Q: The target is the iron-sulfur cluster assembly protein CyaY from Gammaproteobacteria.

Target sequence: MEAQEFHAKADELFLAIEQWLETESDDIDFESQEGLLTIILPNTQRLIFSRQTSLGEIWLASPQGAYHFQYQNGAWRTRQDQLLLETLVAIVEAQANIRLDLTHFGK

Starting minibinder: MKTKEELIKEIKELLKEIKKMLFEMGPENPERKAYLEFVEIVENNIENYSIEQIEDFYEGTKELKKEIKAEYEKYLSQ

Predicted complex (target, then binder):
């Protein structure tokens, strides 16, 4: 994937995640900065999405794991075929007991 | 075969090397801030990650070091 296409896909993803989180819960905060999306949970734990442009990957760091996502077959996924959005849902549920409804994503 | 503890030690060394190169290339680079914040979360939690997550992170960090080192060598030659 060329760098311009990577950034366009990553921009689209980060914007959609931000909009989704705002509609799903009043208890989740986030900060957006160059190449970084930080999600702040009510217990002050943080999840960080980071763009790794030289690798064409989006990395996620969390209290329960770190993940490397590539855009493949229309979705961001790990080499183990874990979907980014499902991973985020699972982490937020486990860390903060907040349910995110994937059927609302991108709407 | 490397143990979980050996992998974590090697990962921490790689992260420190990458940090040093990023800092020498420029103090106001937004990639430095993003890198530092990402690494803080990983280092605070890596002992609780599964061996599979640690192995995957180790391989990814080696790839990142290669890319940053190439940029750093260009920086030094400029």
């Amino acid at each position: 994937m060329e760098a311009q296409e990577f950034h366009a896909k990553a921009d689209e993803l980060f914007l959609a995640i931000e909009q989704w989180l705002e509609t799903e819960s009043d208890d989740i905060d986030f900060e957006s900065q160059e190449g970084l999306l930080t999600i702040i949970l009510p217990n002050t734990q943080r999840l960080i999405f980071s763009r790794q442009t030289s690798l064409g990957e989006i990395w996620l760091a969390s209290p329960q794991g770190a993940y490397h996502f590539q855009y493949q077959n229309g979705a961001w996924r790990t080499r183990q075929d874990q979907l980014l959005l499902e991973t985020l849902v699972a982490i937020v549920e486990a860390q903060a007991n907040i349910r995110l409804d994937l059927t609302h994503f991108g709407k | 075969m490397k143990t979980k503890e050996e992998l974590i030690k090697e990962i921490k060394e790689l992260l420190k090397e990458i940090k040093k190169m990023l800092f020498e290339m420029g103090p106001e680079n937004p990639e430095r801030k993003a890198y530092l914040e990402f690494v803080e979360i990983v280092e605070n939690n890596i002992e609780n990650y599964s061996i599979e997550q640690i192995e995957d992170f180790y391989e990814g960090t080696k790839e990142l070091k290669k890319e940053i080192k190439a940029e750093y060598e260009k920086y030094l030659s400029q």

A: Every structure and binding outcome here comes from a prediction model, not from measurement.

Q: What does Glu63→Trp do? This binder glutamate forms a salt bridge with the target's Arg79 but also lies near its like-charged Glu57.

A: It is predicted to weaken binding. Trp63 rests against the target's Ser54 and Leu55, the salt bridge is gone, and binder Gln53 loses its hydrogen bond to the target's Gln64 backbone. The new packing apparently cannot repay those losses.

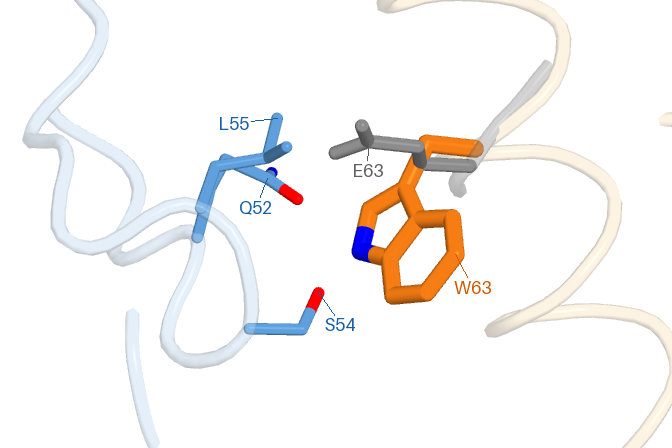
Glu63→Trp near the target's Gln52, Ser54 and Leu55, with the old side chain gray, the new one orange and target residues blue. These views use one predicted model apiece and draw its polar contacts as dashes; the text follows the consensus of the predictions, so the two can differ.

Q: And Tyr49→Phe? The tyrosine, in a binder loop, hydrogen-bonds to the target's Ser62 backbone and lies against Pro63, Gln64 and Gly65.

A: This mutant underperforms in silico. Phe49 still covers the target's Gln64 and Gly65 and reaches Ala66, but has no hydroxyl to offer Ser62, which is the likely cost.

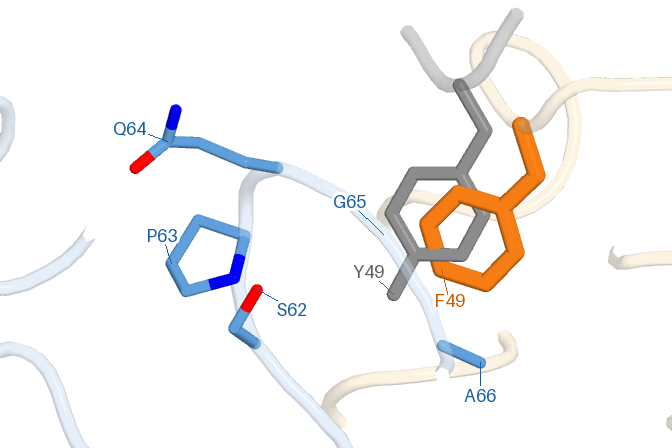
Tyr49→Phe beside target residues Ser62 to Ala66.

Q: What about Glu37→Arg + Phe38→Ile + Tyr49→Phe? Binder Glu37 pairs with the target's Arg46, Phe38 sits on its Trp59, Leu60 and Ala61, and Tyr49 bonds to its Ser62.

A: The combination is inferior by the score. Arg37 contacts the target's Ile48 but brings positive charge close to Arg46. Ile38 meets Ile48, Ser50, Trp59 and Ala61, while Phe49 again lacks the hydrogen bond. Repulsion may contribute, though Tyr49→Phe is unfavorable even alone.

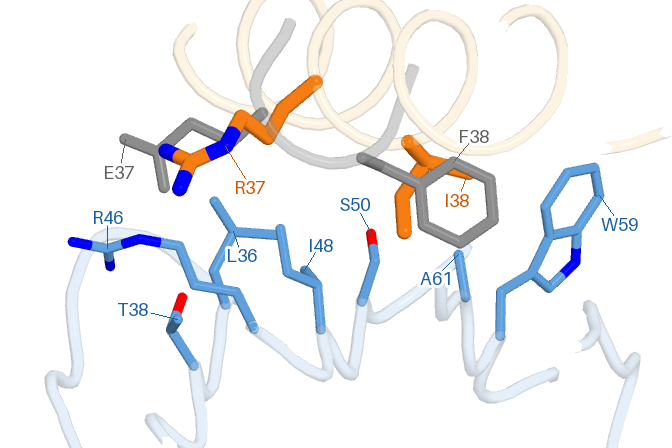
Phe38→Ile and Glu37→Arg with the target's Arg46, Ile48, Ser50, Trp59 and Ala61.

Q: How does Tyr49→His + Asp56→Met + Leu64→Gly fare? Besides Tyr49, this replaces binder Asp56, which grazes the target's Gln80, and Leu64, which leans on its Leu55 and Trp59.

A: Predicted binding is far weaker, and the binder cannot be placed reliably enough to read new contacts. Glycine removes a hydrophobic side chain and tends to loosen helices, but any of the mutations could share the blame.

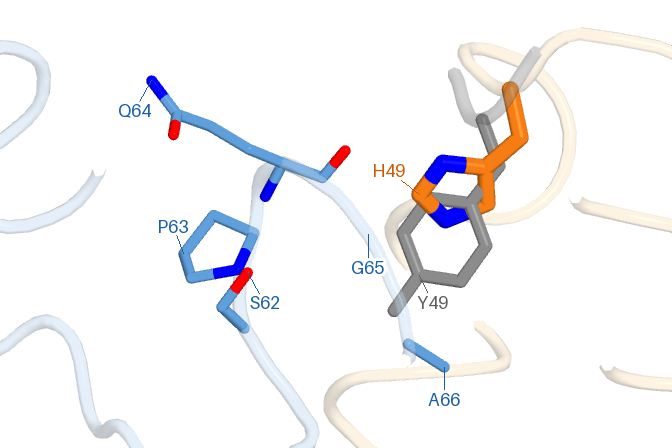
Tyr49→His with target residues Ser62 to Ala66.

Q: Binder Val42 only brushes the target's Ala61 and Ala66. What happens with Val42→Leu?

A: It is expected to reduce affinity. Leucine makes the same faint contacts, so the interface does not explain the result.

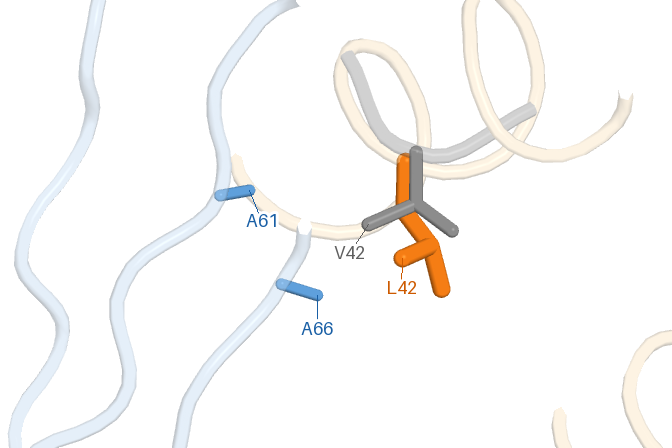
Val42→Leu near the target's Ala61 and Ala66.

Q: Next is Tyr49→Val + Phe57→His + Gly60→Tyr. Tyr49 holds the target's Ser62 to Gly65 stretch, Phe57 lies on its Trp59, Ala66 and His68, and Gly60 hardly reaches Trp59 and His68.

A: The mutant underperforms in silico. The binder shifts, leaving Val49 just skimming the target's Ala66. His57 touches Trp59 and hydrogen-bonds to His68, while Tyr60 spreads over Leu55, Trp59 and His68 and bonds to the target's Glu57. Losing the loop contact and adding bulk at 60 could both disturb the fit.

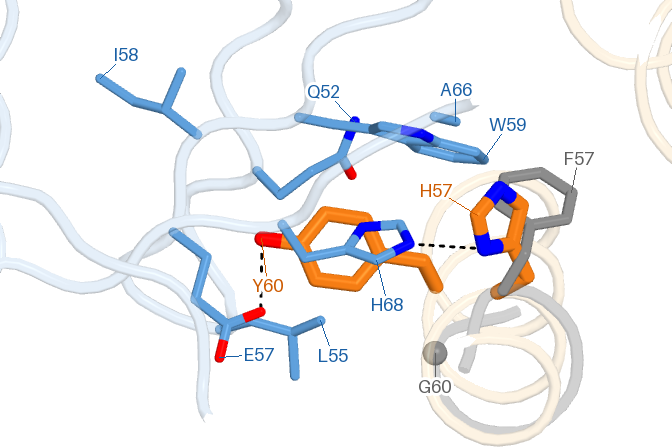
Gly60→Tyr and Phe57→His among the target's Leu55, Glu57, Trp59, Ala66 and His68.

Q: What if Tyr49→Arg alone replaces that ring and its bond to the target's Ser62?

A: A large drop in affinity is expected. Arg49 hydrogen-bonds to the target's Pro63 and Gln64 backbones instead, and the binder moves. Its Glu31 ends up near the target's Glu34, and its Lys33 near Arg46, both like-charge pairings. Hydrogen bonding alone seems insufficient here: tyrosine probably sets the pose with ring and hydroxyl together.

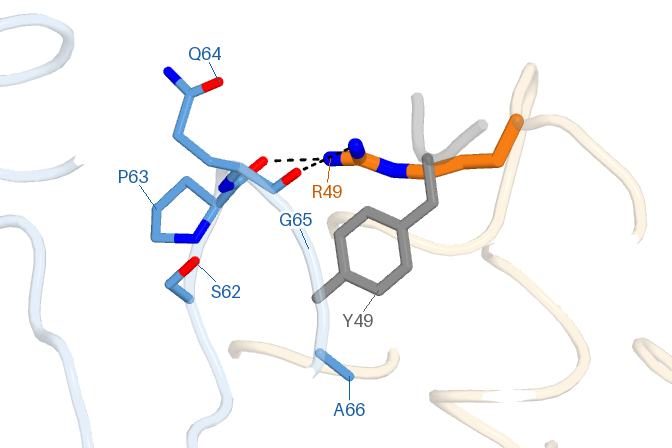
Tyr49→Arg alongside target residues Ser62 to Ala66.

Q: Binder Pro30, in the second helix, touches the target's Glu34. How does Pro30→Ala compare?

A: It is predicted to strengthen binding and becomes the baseline. Ala30 makes the same contact, so the cause is unclear. Releasing proline's backbone constraint may let the helix settle better.

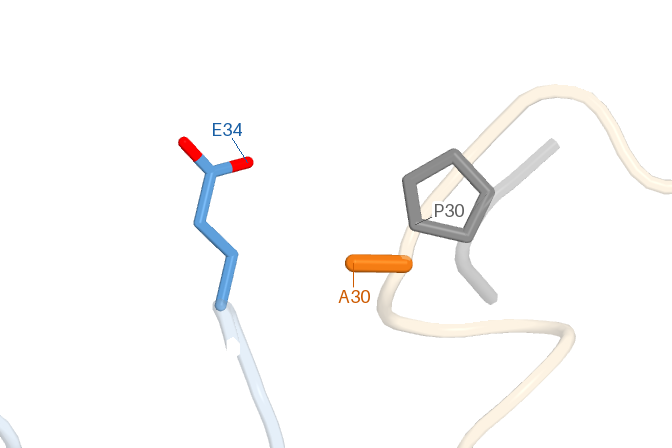
Pro30→Ala next to the target's Glu34.

Q: What comes of Phe38→Val + Glu63→Trp + Leu64→Phe? In this baseline, Phe38 covers the target's Trp59, Leu60 and Ala61, Glu63 is near its Glu57, and Leu64 meets its Gln52, Leu55 and Trp59.

A: Together they are inferior by the score. Val38 keeps the target's Trp59 and Ala61 but not Leu60, Trp63 lies against Arg79, and Phe64 has the same partners as leucine. Thinner packing at 38 may matter, but Glu63→Trp also does poorly alone in the starting design.

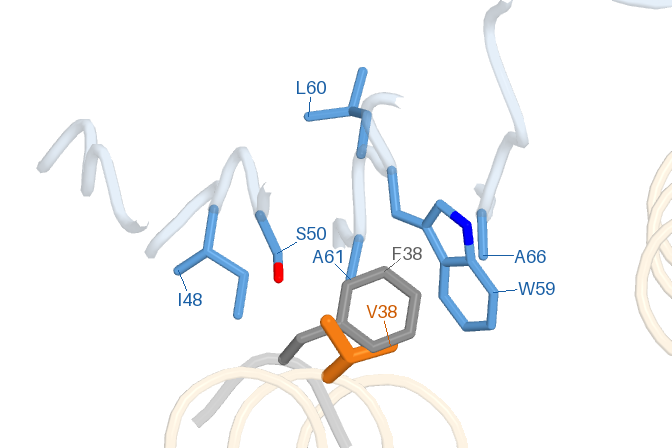
Phe38→Val with the target's Ile48, Ser50, Trp59, Leu60 and Ala61.

Q: And Asn45→Arg, where the binder's asparagine rests on the target's Pro63?

A: Affinity is expected to fall. Arg45 keeps that contact and adds a hydrogen bond to the target's Gln45, but binder Ile41 comes away from Ser62. The long side chain may gain its bond at the expense of neighboring packing.

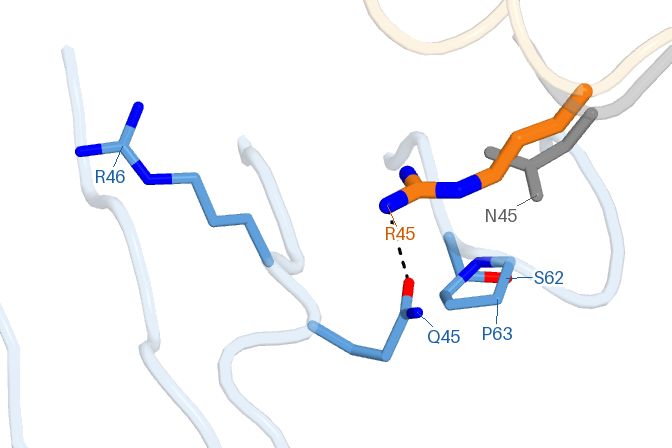
Asn45→Arg near the target's Gln45, Arg46, Ser62 and Pro63.

Q: Binder Gly60, in the third helix, makes only glancing contact with the target's Trp59 and His68. What does Gly60→Ala do?

A: It outperforms the baseline in silico and is carried forward. Ala60 packs against both rings, and binder Glu67 now reaches the target's Leu55. The methyl group probably fills a small gap, and alanine also suits a helix better than glycine.

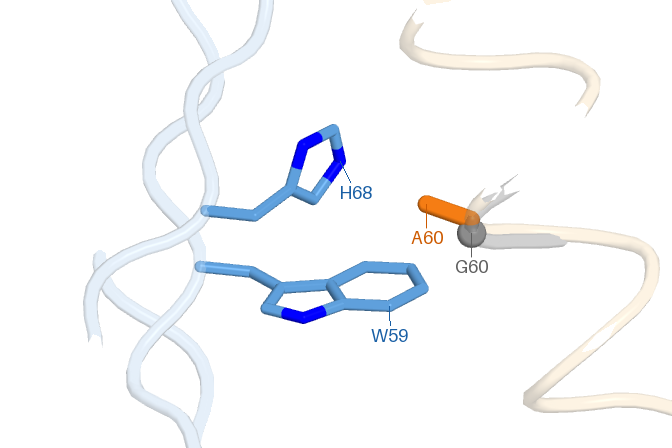
Gly60→Ala beside the target's Trp59 and His68.

Q: What about Tyr35→Phe + Ile41→Val + Gln53→Asn? Tyr35 touches the target's Trp59, and Ile41 its Arg46, Ile48, Ala61 and Ser62. Gln53 lies on its Gly65 and Tyr67 and bonds to the Ala66 backbone.

A: This mutant is superior by the score, so all three mutations join the baseline. Phe35 only grazes the target's Ser50 and Gln52, Val41 keeps every partner but Arg46, and Asn53 retains Gly65 and the Ala66 bond. Binder Ala30 gains the target's Leu36, while Ala34 leaves Ser50. Smaller side chains may seat the helices better, but no single mutation can be credited.

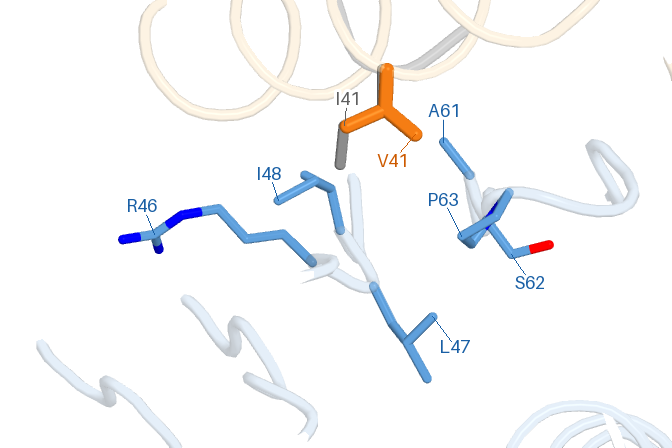
Ile41→Val with the target's Arg46, Ile48, Ala61 and Ser62.

Q: How does Glu31→Leu + Val41→Ile + Asn53→Gln turn out? Glu31 hydrogen-bonds to the target's Thr53, Val41 sits on its Ile48, Ala61 and Ser62, and Asn53 bonds to its Ala66 backbone.

A: It is predicted to weaken binding. Leu31 finds no stable partner, Ile41 adds none, and Gln53 bonds to the target's Tyr67 instead. Binder Ala30 and Glu37 also lose the target's Leu36 and Ile48, respectively. This fits a preference for shorter residues at 41 and 53, though the missing Thr53 bond could equally explain it.

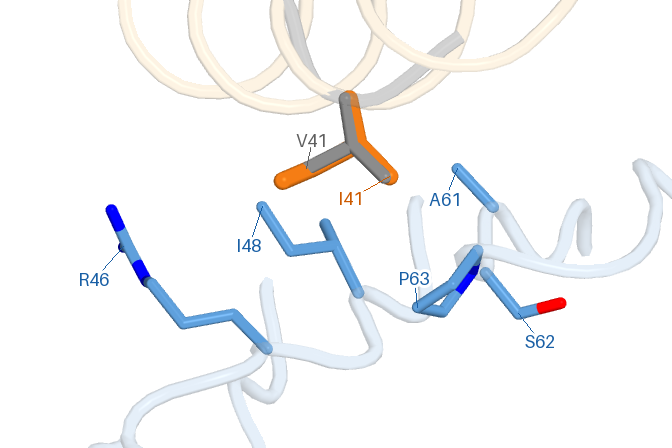
Val41→Ile with the target's Arg46, Ile48, Ala61 and Ser62.

Q: Binder Ala30 now touches the target's Glu34 and Leu36. What does Ala30→Asn change?

A: Predicted affinity is about the same, and the baseline keeps alanine. Asn30 stays on Leu36 and hydrogen-bonds to the Glu34 backbone. That bond may merely replace one to water.

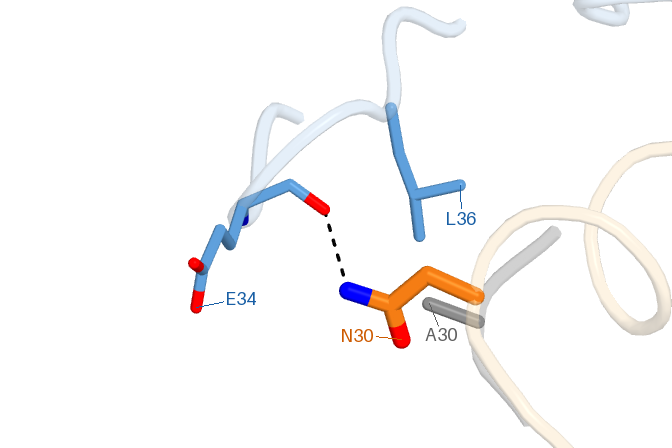
Ala30→Asn by the target's Glu34 and Leu36.

Q: And Phe57→Trp + Glu63→Gln + Ile68→Leu? Phe57 contacts the target's Trp59 and Ala66, Glu63 touches its Leu55 and pairs with Arg79, and Ile68 skims its Ser54.

A: The mutant is far inferior by the score. Trp57 keeps the same partners, Gln63 scarcely reaches Leu55 and forms no salt bridge, and Leu68 has no lasting target contact. The lost charge pair is a plausible cause, as is crowding from the larger ring, but neither is tested alone.

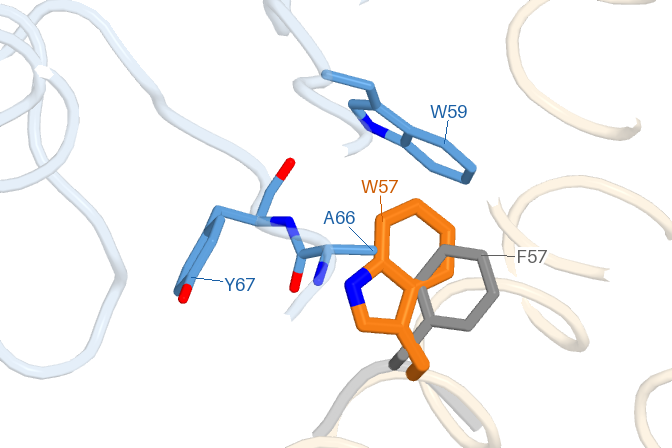
Phe57→Trp near the target's Trp59, Ala66 and Tyr67.

Q: What happens with Ala60→Trp, where the binder's methyl group meets the target's Trp59 and His68?

A: It is expected to reduce affinity sharply. Trp60 keeps both contacts, adds the target's Leu55 and hydrogen-bonds to its Glu57. However, binder Glu37 and Phe38 lose the target's Ile48, and Ala30 loses Leu36. The large ring probably levers the second helix away from its seat.

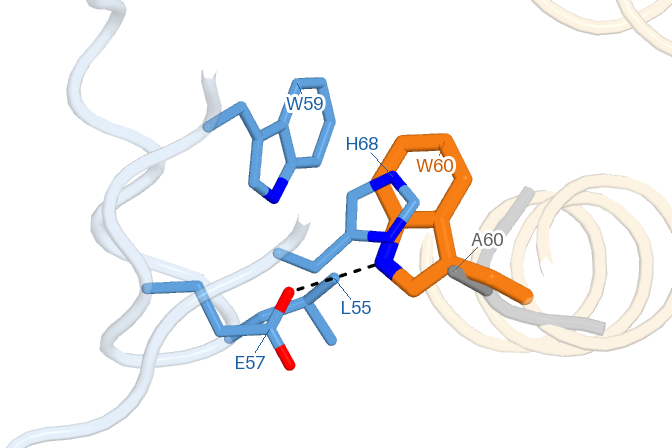
Ala60→Trp among the target's Leu55, Glu57, Trp59 and His68.

Q: Which design is best overall?

A: It is the one carrying Pro30→Ala + Tyr35→Phe + Ile41→Val + Gln53→Asn + Gly60→Ala. It is predicted to bind far more strongly than the starting design, with a confidently modelled interface.

Final sequence: MKTKEELIKEIKELLKEIKKMLFEMGPENAERKAFLEFVEVVENNIENYSIENIEDFYEATKELKKEIKAEYEKYLSQ

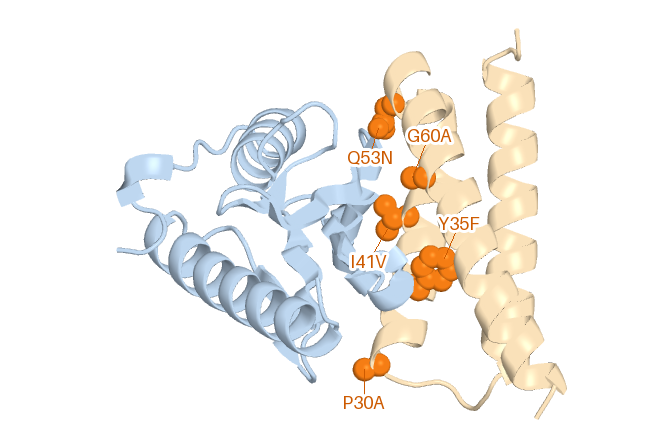
The final complex, with the target pale blue, the binder pale orange and side chains that differ from the start as orange spheres.

Q: What does this target want from a binder?

A: The predictions favor close hydrophobic packing on the target's strands around Ile48, Trp59 and Ala61, supplied by binder Phe38, Val41, Phe57 and Leu64. Position 60 does best with alanine, between too little side chain and too much.

At the edges, they favor tyrosine at 49, with its ring on the target's loop and its hydrogen bond to the Ser62 backbone, and asparagine over arginine at 45. Alanine or asparagine suits position 30. The best design also pairs Glu63 with the target's Arg79, Asn53 with its Ala66 backbone and Glu31 with its Thr53, although the evidence for the last two comes only from combined mutations.

They disfavor large aromatics at 60 or 63, leucine at 42, replacing Tyr49 and, less certainly, positive charge near the target's Arg46. A new contact appears to help only when the surrounding packing survives it.